Antibody Fv variants against UPF0201 protein B9Q04_03005

The target was UPF0201 protein B9Q04_03005 from Candidatus Marsarchaeota group 2.

Target sequence: MNGMIELMSDVDTVVVGRVRVYVTEDRDKVVRAVTNMVRLPHLETIERTELYELLEGVAYGRESLASLRRIIRKQKTLDVARSYMARTMRGRSFSFDLHKQAAYVGVAVFCSTHSESPLGPISFRVEAENPQAVLDWLATPTVGGVPIDELSKRNLKRKPIRRHDDRLAAEDEFF

Starting Fv, with VH and VL each numbered sequentially: VH: QVQLQESGPGLVKPSQTLSLTCSFSGFSPYTSSPAFGWIRQPSGKGLEWLAYIYNEEDKGYNPSLKSRLTISKDTSKNQVSLKITSVTAADTAVYFCARIRFNHLEYWGQGTLVTVSS VL: DIQMTQSTSSLSASVGDRVTITCRASQRINGALAWYQQKPGKAVKLLIYYARRLQSGVPSRFSGSGSGTDYTLTISSLQQEDFATYFCQQWYQVPYTFGQGTKLEIK

Backbone model:
């Protein structure tokens, strides 16, 4: 593993997700939209009005973001995702909003404002001891559209003098 | 002003079933289906987590006690219940119910002492 | 099961002191840690969740820190009402285990 993979080493991570469920929506479908993107074991209503309920969930460990990481790589939208997340970096956290309807069908579409998602977005906040390490793992920088950890892995396979294995490449295989 | 109040039998004989009830009130009228846990503390000792319940499809137990524990929630009565079967002196403790918010025990009851004795 | 260890069972301090209470997990828990205060005859009180977030209504002299396996609760200037027993609890996996407690006493 090269130095970039070590910089993406697992660190203590807390992920908080929030979403509104309007009275016109199917709660189970909105919950599915959230869990398609981020593994939150429990979602709890923290606010209810006549128009909507606000759900919140918490997960520990960066692995809760593994589905989103896989999705943005498959979509080839790592650079877009990274741009949205990096702009919000503050202290120990970064955040992002996803289109609710796109998330239901397994597509990650980032919002710059809440009004861009009909009936509100899914909002996530990522807190970590090293949030840059989580960002670099989640939305890995690319060269020519290829994530840099995949270039290092591919180069090692072709050029044995510089080689190996394996945590991020193995994680990609497991999605 | 969220309030939690445990009630229990006080004294239970060995081999019997211990039944505990937690009555809850003071939640916002817009709070739906709150989650709860049970914790116990033997005299002069530490706290032991027993169980949680979000709903009947989402509940969990301490594995060391799992075969003896049953948690349930009756939202129409604003009550959470815990049963512990086949009790022994080791089950003597103060029993607490608590409101789970996300992944922490936000509010606790005052506790109820249960003594298992002949 | 994740063992939570509070190596100090009892700690003596004076009003105004800075006090640090420690808690160690037997494995990484990713910040899934809460701190509680217990006084005789009173309900147990949540102080800190997510390792460092202060619960509403808790005085700002309380703070939490740590990562991985090692966590601390700090009271920056001890007050008379802070003499109590303090417990940590992990929320990473079932069973959600507690530390043994640290009793904070008047010197």
């Amino acid at each position: 593993m090269n130095g970039m993979i070590e910089l993406m080493s697992d660190v203590d991570t807390v992920v908080v997700g929030r979403v509104r469920v309007y009275v016109t929506e199917d709660r189970d479908k909105v919950v599915r939209a959230v869990t398609n993107m981020v593994r939150l074991p429990h979602l709890e209503t923290i606010e209810r009005t006549e128009l909507y309920e606000l759900l919140e969930g918490v997960a520990y460990g960066r692995e809760s973001l593994a589905s989103l990481r896989r999705i943005i790589r498959k979509q080839k939208t790592l650079d877009v995702a990274r741009s949205y997340m990096a702009r919000t970096m503050r202290g120990r956290s970064f955040s992002f909003d996803l289109h609710k309807q796109a998330a239901y069908v397994g597509v990650a579409v980032f919002c710059s404002t809440h009004s861009e998602s009909p009936l509100g977005p899914i909002s996530f906040r990522v807190e970590a001891e090293n949030p840059q390490a989580v960002l670099d793992w989640l939305a890995t920088p690319t060269v020519g559209g290829v994530p840099i950890d995949e270039l290092s892995k591919r180069n090692l396979k072709r050029k044995p003098i510089r080689r190996h294995d394996d945590r991020l490449a193995a994680e990609d295989e497991f999605f | 002003q969220v309030q939690l109040q445990e009630s229990g039998p006080g004294l239970v004989k060995p081999s019997q079933t211990l039944s505990l009830t937690c009555s809850f009130s003071g939640f916002s009228p817009y709070t739906s289906s709150p989650a709860f846990g049970w914790i116990r503390q033997p005299s002069g000792k530490g706290l032991e987590w027993l169980a949680y319940i979000y709903n009947e499809e989402d509940k969990g137990y301490n594995p060391s006690l799992k075969s003896r524990l049953t948690i349930s929630k009756d939202t129409s009565k604003n009550q959470v219940s815990l049963k512990i079967t086949s009790v022994t002196a080791a089950d003597t403790a103060v029993y607490f119910c608590a409101r789970i918010r996300f992944n922490h025990l936000e509010y606790w009851g005052q506790g109820t002492l249960v003594t298992v004795s002949s | 099961d994740i063992q939570m260890t509070q190596s100090t069972s009892s700690l003596s301090a004076s009003v105004g002191d800075r006090v640090t209470i420690t808690c160690r997990a037997s494995q990484r828990i990713n910040g899934a840690l809460a701190w509680y205060q217990q006084k005789p005859g009173k309900a147990v009180k949540l102080l800190i969740y997510y390792a460092r977030r202060l619960q509403s209504g808790v005085p700002s002299r309380f703070s939490g820190s740590g990562s991985g396996t090692d966590y601390t609760l700090t009271i920056s200037s001890l007050q008379q009402e802070d003499f109590a027993t303090y417990f940590c609890q992990q929320w990473y996996q079932v069973p959600y285990t507690f530390g043994q407690g640290t009793k904070l006493e008047i010197k």

All structures and binding effects here were computed rather than measured, so experiments might disagree.

1. The first mutant had valine in place of VL Trp91, a CDR-L3 residue that only grazed target Tyr60. Predicted affinity after this replacement was greatly improved. Valine packed against Tyr60, suggesting that a compact, branched side chain fitted there better than a bulky indole. Elsewhere, target Glu44 gained a contact with VH Tyr54 and lost its salt bridge to VH Arg99. This mutant became the incumbent, the design to build on and compare against.

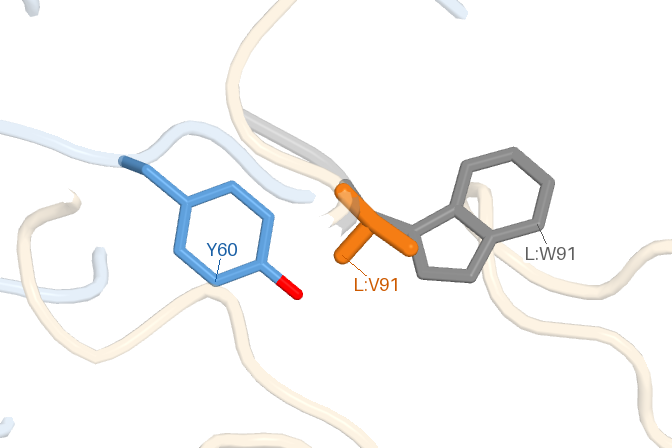
Valine in place of VL Trp91 beside target Tyr60, with the old side chain gray, the new one orange and the target blue. The close-ups each come from a single predicted structure, whose polar contacts are dashed; a bond that most other predictions lack is treated as absent in the text.

2. Glycine was put in place of VL Arg52 in CDR-L2, which lay against target Arg92 despite their like charges. This mutant was predicted to bind worse and was set aside. Glycine made no lasting contact with the target, so the arginine's packing may have been worth more than the repulsion cost.

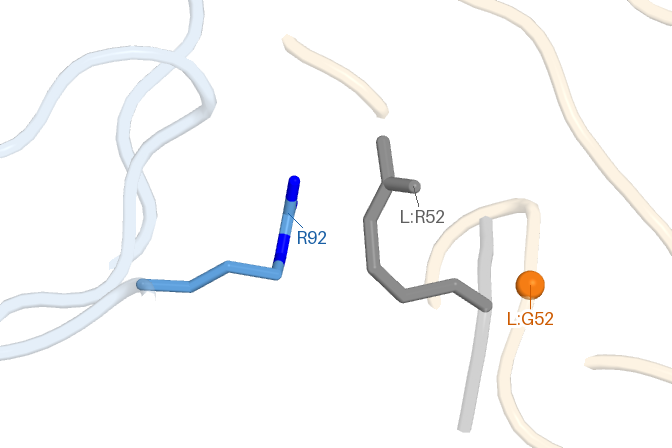
Glycine in place of VL Arg52, with target Arg92.

3. Tryptophan went in place of VL Arg53 in CDR-L2, which formed a salt bridge with target Glu127 and sat near target Arg125. Following the replacement, the modelled complex showed impaired binding, and the incumbent stayed. Tryptophan touched Glu127 and hydrogen-bonded to it, but a neutral ring was probably a poor substitute for a charge pair. VH Tyr52 also lost contact with target His42.

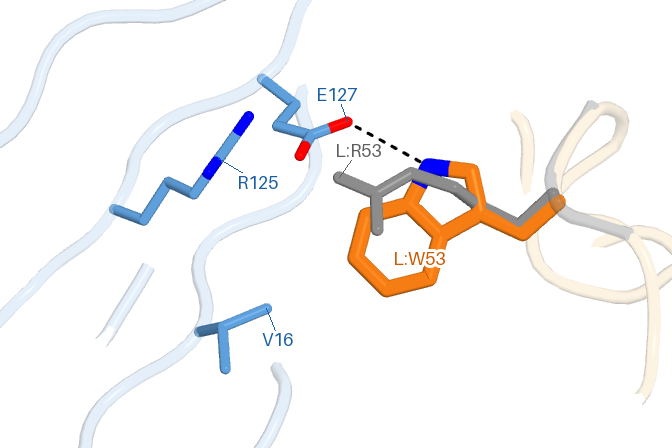
Tryptophan in place of VL Arg53, with target Val16, Arg125 and Glu127.

4. The binder was given leucine in place of VL Arg52, the neighbor of target Arg92. Its predicted grip loosened, and arginine was kept. Leucine packed against target Arg92, Ala128 and Glu129, and VL Ser67 reached target Asp12, but VH Tyr52, VH Tyr54 and VL Asn30 each lost some packing. Since both glycine and leucine removed the like-charge pairing yet fared worse, arginine's long, polar side chain may have helped seat the Fv.

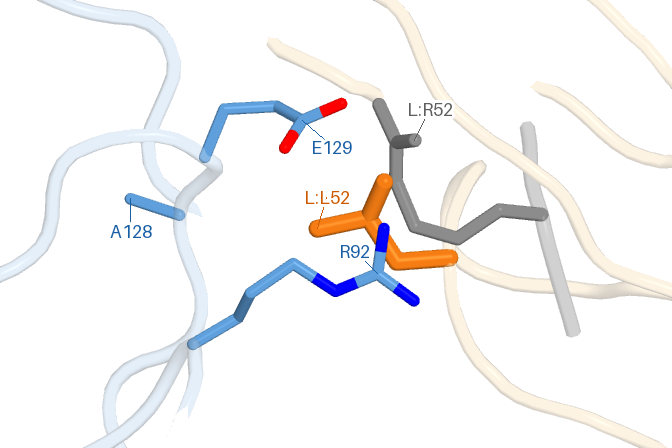
Leucine in place of VL Arg52, with target Arg92, Ala128 and Glu129.

5. Glycine was put in place of VH Tyr54 in CDR-H2, which rested against target His42 and Glu44 and hydrogen-bonded to the latter. The replacement greatly weakened predicted binding and was dropped. The mutant could not be placed reliably on the target, so its contacts were unknown. Losing both ring and hydroxyl plausibly removed an anchor, and glycine may also have made the loop more flexible.

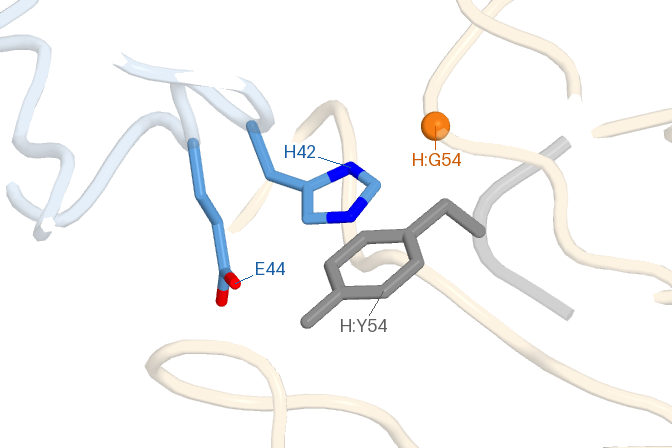
Glycine in place of VH Tyr54, with target His42 and Glu44.

6. This mutant had aspartate in place of VL Asn30 in CDR-L1, which touched target Asp12, Tyr60 and Gly61 and hydrogen-bonded to the backbone of target Thr13. Computed affinity was reduced, so asparagine stayed. Aspartate kept the packing but lost the hydrogen bond and brought a negative charge near target Asp10, Asp12 and Glu63. These costs probably outweighed the return of the salt bridge between VH Arg99 and target Glu44.

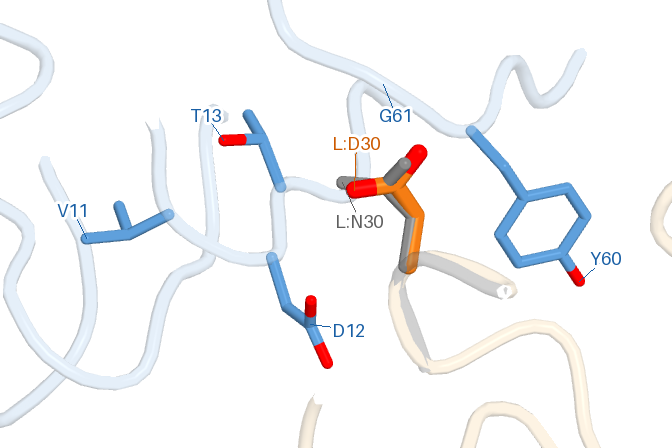
Aspartate in place of VL Asn30, with target Asp12, Thr13, Tyr60 and Gly61.

7. Tyrosine went in place of VH Asp58 in CDR-H2, a hydrogen-bond partner of target His42. This mutant was predicted to bind far worse and was discarded. No dependable bound structure emerged, leaving the cause uncertain. A short carboxylate suits a histidine partner, and a large ring may have broken that bond or crowded the site.

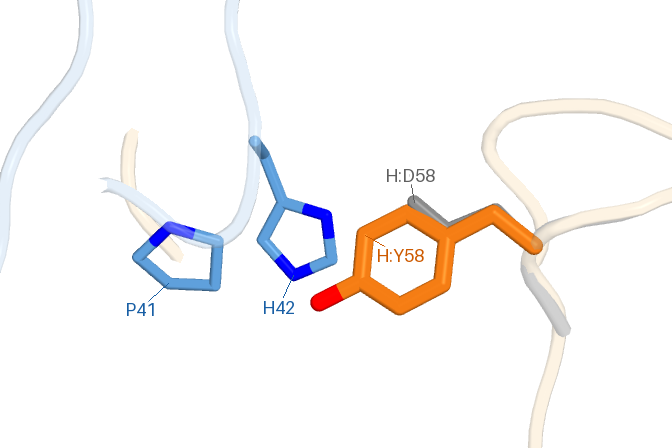
Tyrosine in place of VH Asp58, overlaid on the incumbent's pose, with target Pro41 and His42.

8. Arginine was put in place of VH Phe102 in CDR-H3, which packed against target Glu56 and Val58 and made a backbone hydrogen bond to target Glu44. Following the replacement, the modelled complex showed improved binding. Arginine lay against target Val16 and Val58, formed a salt bridge with Glu56 and made a backbone hydrogen bond to target Tyr60. VH Arg101 also paired with Glu56, and VH Arg99 with Glu44, while VH Ser32 lost its hydrogen bond to target Thr45. The new charge pairs likely outweighed repulsion from nearby target Arg18. This mutant, which retained VL Val91, became the incumbent.

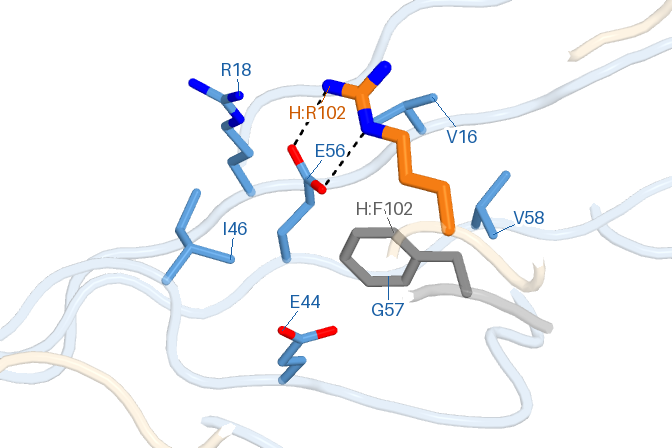
Arginine in place of VH Phe102, with target Val16, Arg18, Glu44, Glu56 and Val58.

9. The binder received serine in place of VL Asn30, which contacted target Asp12, Thr13, Tyr60 and Gly61. Its predicted grip stayed about as it was, and serine was not adopted. Serine touched Tyr60 and hydrogen-bonded to the backbones of Thr13 and Gly61, while VH Arg102 slipped off target Val16. Together with the aspartate result, this suggested that the position suited a neutral hydrogen-bonding side chain.

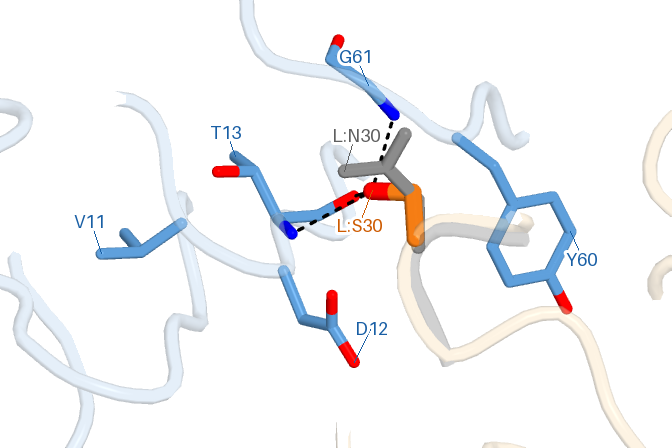
Serine in place of VL Asn30, with target Asp12, Thr13, Tyr60 and Gly61.

10. Aspartate went in place of VH Tyr30 in CDR-H1, which in the incumbent only brushed target Arg48. The replacement had essentially no effect on predicted binding and was not kept. Aspartate hardly reached Arg48 either, so the opposite charges were presumably too loosely associated to help.

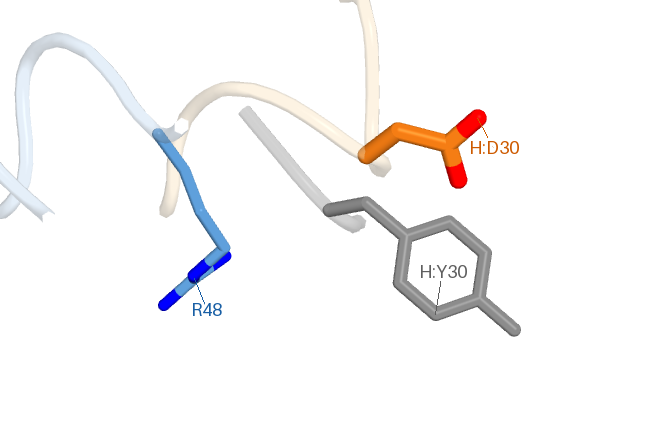
Aspartate in place of VH Tyr30, with target Arg48.

11. This mutant had tyrosine in place of VH Asn103 in CDR-H3, which leaned on target Tyr60. Predicted affinity was about unchanged, and the incumbent stood. Tyrosine packed against target His42, Val58 and Tyr60 and hydrogen-bonded to the Val58 backbone. However, VH Arg102 lost its contact with target Val16 and its hydrogen bond to Tyr60, so gains and losses may have cancelled.

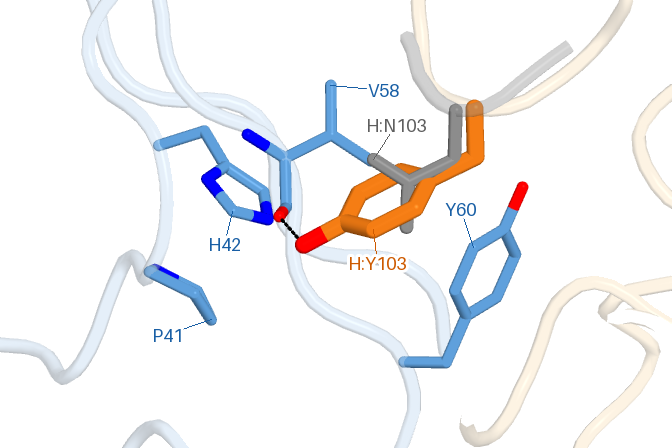
Tyrosine in place of VH Asn103, with target Pro41, His42, Val58 and Tyr60.

12. Lysine was put in place of VL Arg53, which paired with target Glu127 close to target Arg125. This mutant was predicted to bind about the same, so arginine remained. Lysine preserved the salt bridge without the close approach to Arg125. Set beside the tryptophan result, this pointed to positive charge as the useful feature.

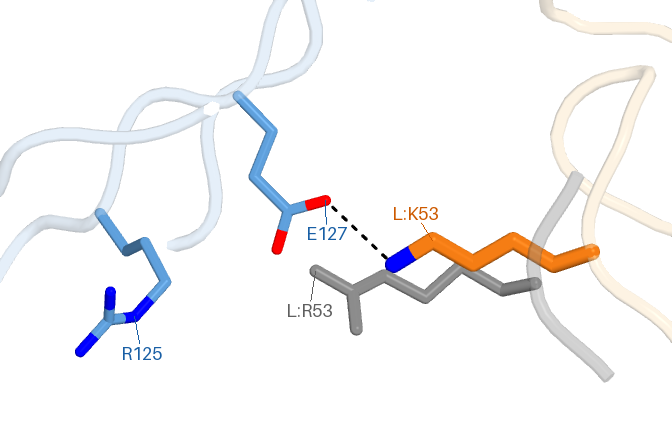
Lysine in place of VL Arg53, with target Arg125 and Glu127.

13. Isoleucine went in place of VH Tyr52 in CDR-H2, which rested on target His42. Following the replacement, the modelled complex showed roughly unchanged binding, and the incumbent was retained. Isoleucine had no consistent target contact, VH Arg99 lost its salt bridge to target Glu44, and VH Asn103 came off target Tyr60. VL Arg53 was no longer close to target Arg125, but the contacts did not clearly explain why the losses were tolerated.

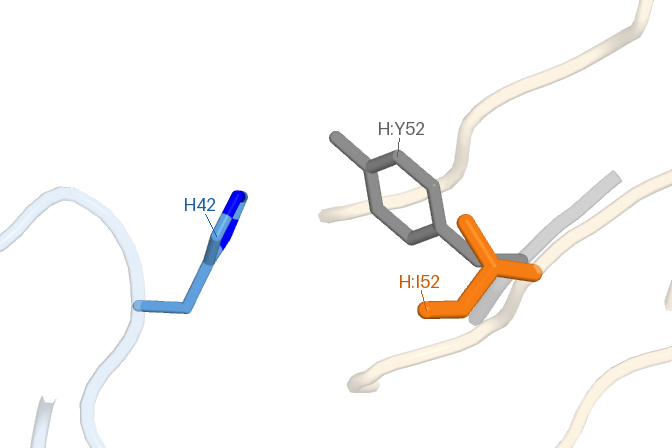
Isoleucine in place of VH Tyr52, with target His42.

14. The binder was given glycine in place of VL Ala32 in CDR-L1, which packed against target Tyr60. Its predicted grip tightened, and this mutant became the incumbent. Glycine scarcely met Tyr60, but VL Asn30 gained a backbone-to-backbone hydrogen bond with target Thr13, and VL Arg53 settled against target Glu127. VL Arg28 lost a salt bridge to target Asp10, and VL Asn30 its packing against target Asp12. Removing the methyl group may have let the loop align better with the target backbone.

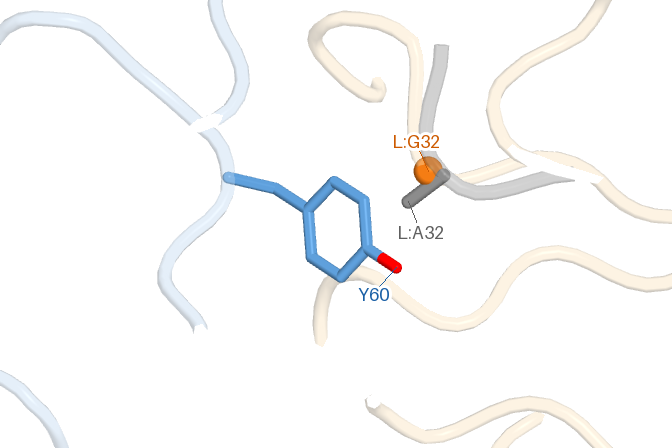
Glycine in place of VL Ala32, with target Tyr60.

15. Glutamate was put in place of VH Ser33 in CDR-H1, whose backbone hydrogen-bonded to that of target Thr45. The replacement had no appreciable effect on predicted binding and was not carried forward. Glutamate kept that bond, packed against target Thr45 and Arg48, and formed a salt bridge with Arg48. VH Arg102 also paired with target Glu171 and Asp172. The contacts did not explain the lack of gain, though salt bridges often barely repay the cost of shedding water.

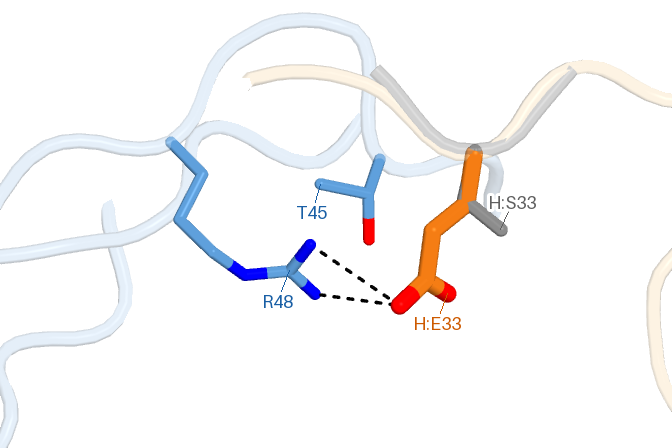
Glutamate in place of VH Ser33, with the earlier binder overlaid on the mutant's pose, beside target Thr45 and Arg48.

The best design was mutant 14, which combined VL Val91, VH Arg102 and VL Gly32. It was predicted to bind far better than the start, and its interface was modelled with confidence.

Final Fv: VH: QVQLQESGPGLVKPSQTLSLTCSFSGFSPYTSSPAFGWIRQPSGKGLEWLAYIYNEEDKGYNPSLKSRLTISKDTSKNQVSLKITSVTAADTAVYFCARIRRNHLEYWGQGTLVTVSS VL: DIQMTQSTSSLSASVGDRVTITCRASQRINGGLAWYQQKPGKAVKLLIYYARRLQSGVPSRFSGSGSGTDYTLTISSLQQEDFATYFCQQVYQVPYTFGQGTKLEIK

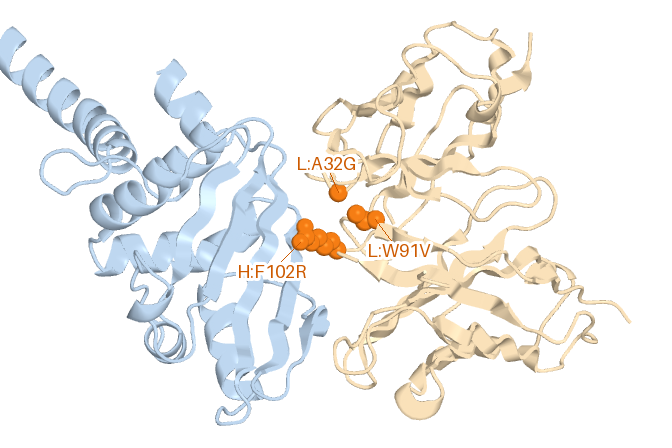
The final complex, with the target pale blue, the binder pale orange and side chains that differ from the start as orange spheres.

Around target Tyr60, the predictions favored compact residues: valine at VL 91 and glycine at VL 32. At target His42 and Glu44, they favored keeping the ring and hydroxyl of VH Tyr54 and the short carboxylate of VH Asp58. They also favored positive charge facing the target's glutamates, with arginine at VH 102 for Glu56 and arginine or lysine at VL 53 for Glu127. A neutral polar side chain suited VL 30, and arginine was the best of those tried at VL 52.

The predictions disfavored glycine at VH 54 and a bulky ring at VH 58 most sharply, along with tryptophan at VL 91. They also argued against a negative charge beside target Asp12 and against giving up the positive charge at VL 52 or VL 53. Extra contacts alone, as at VH 33 and VH 103, brought no predicted gain.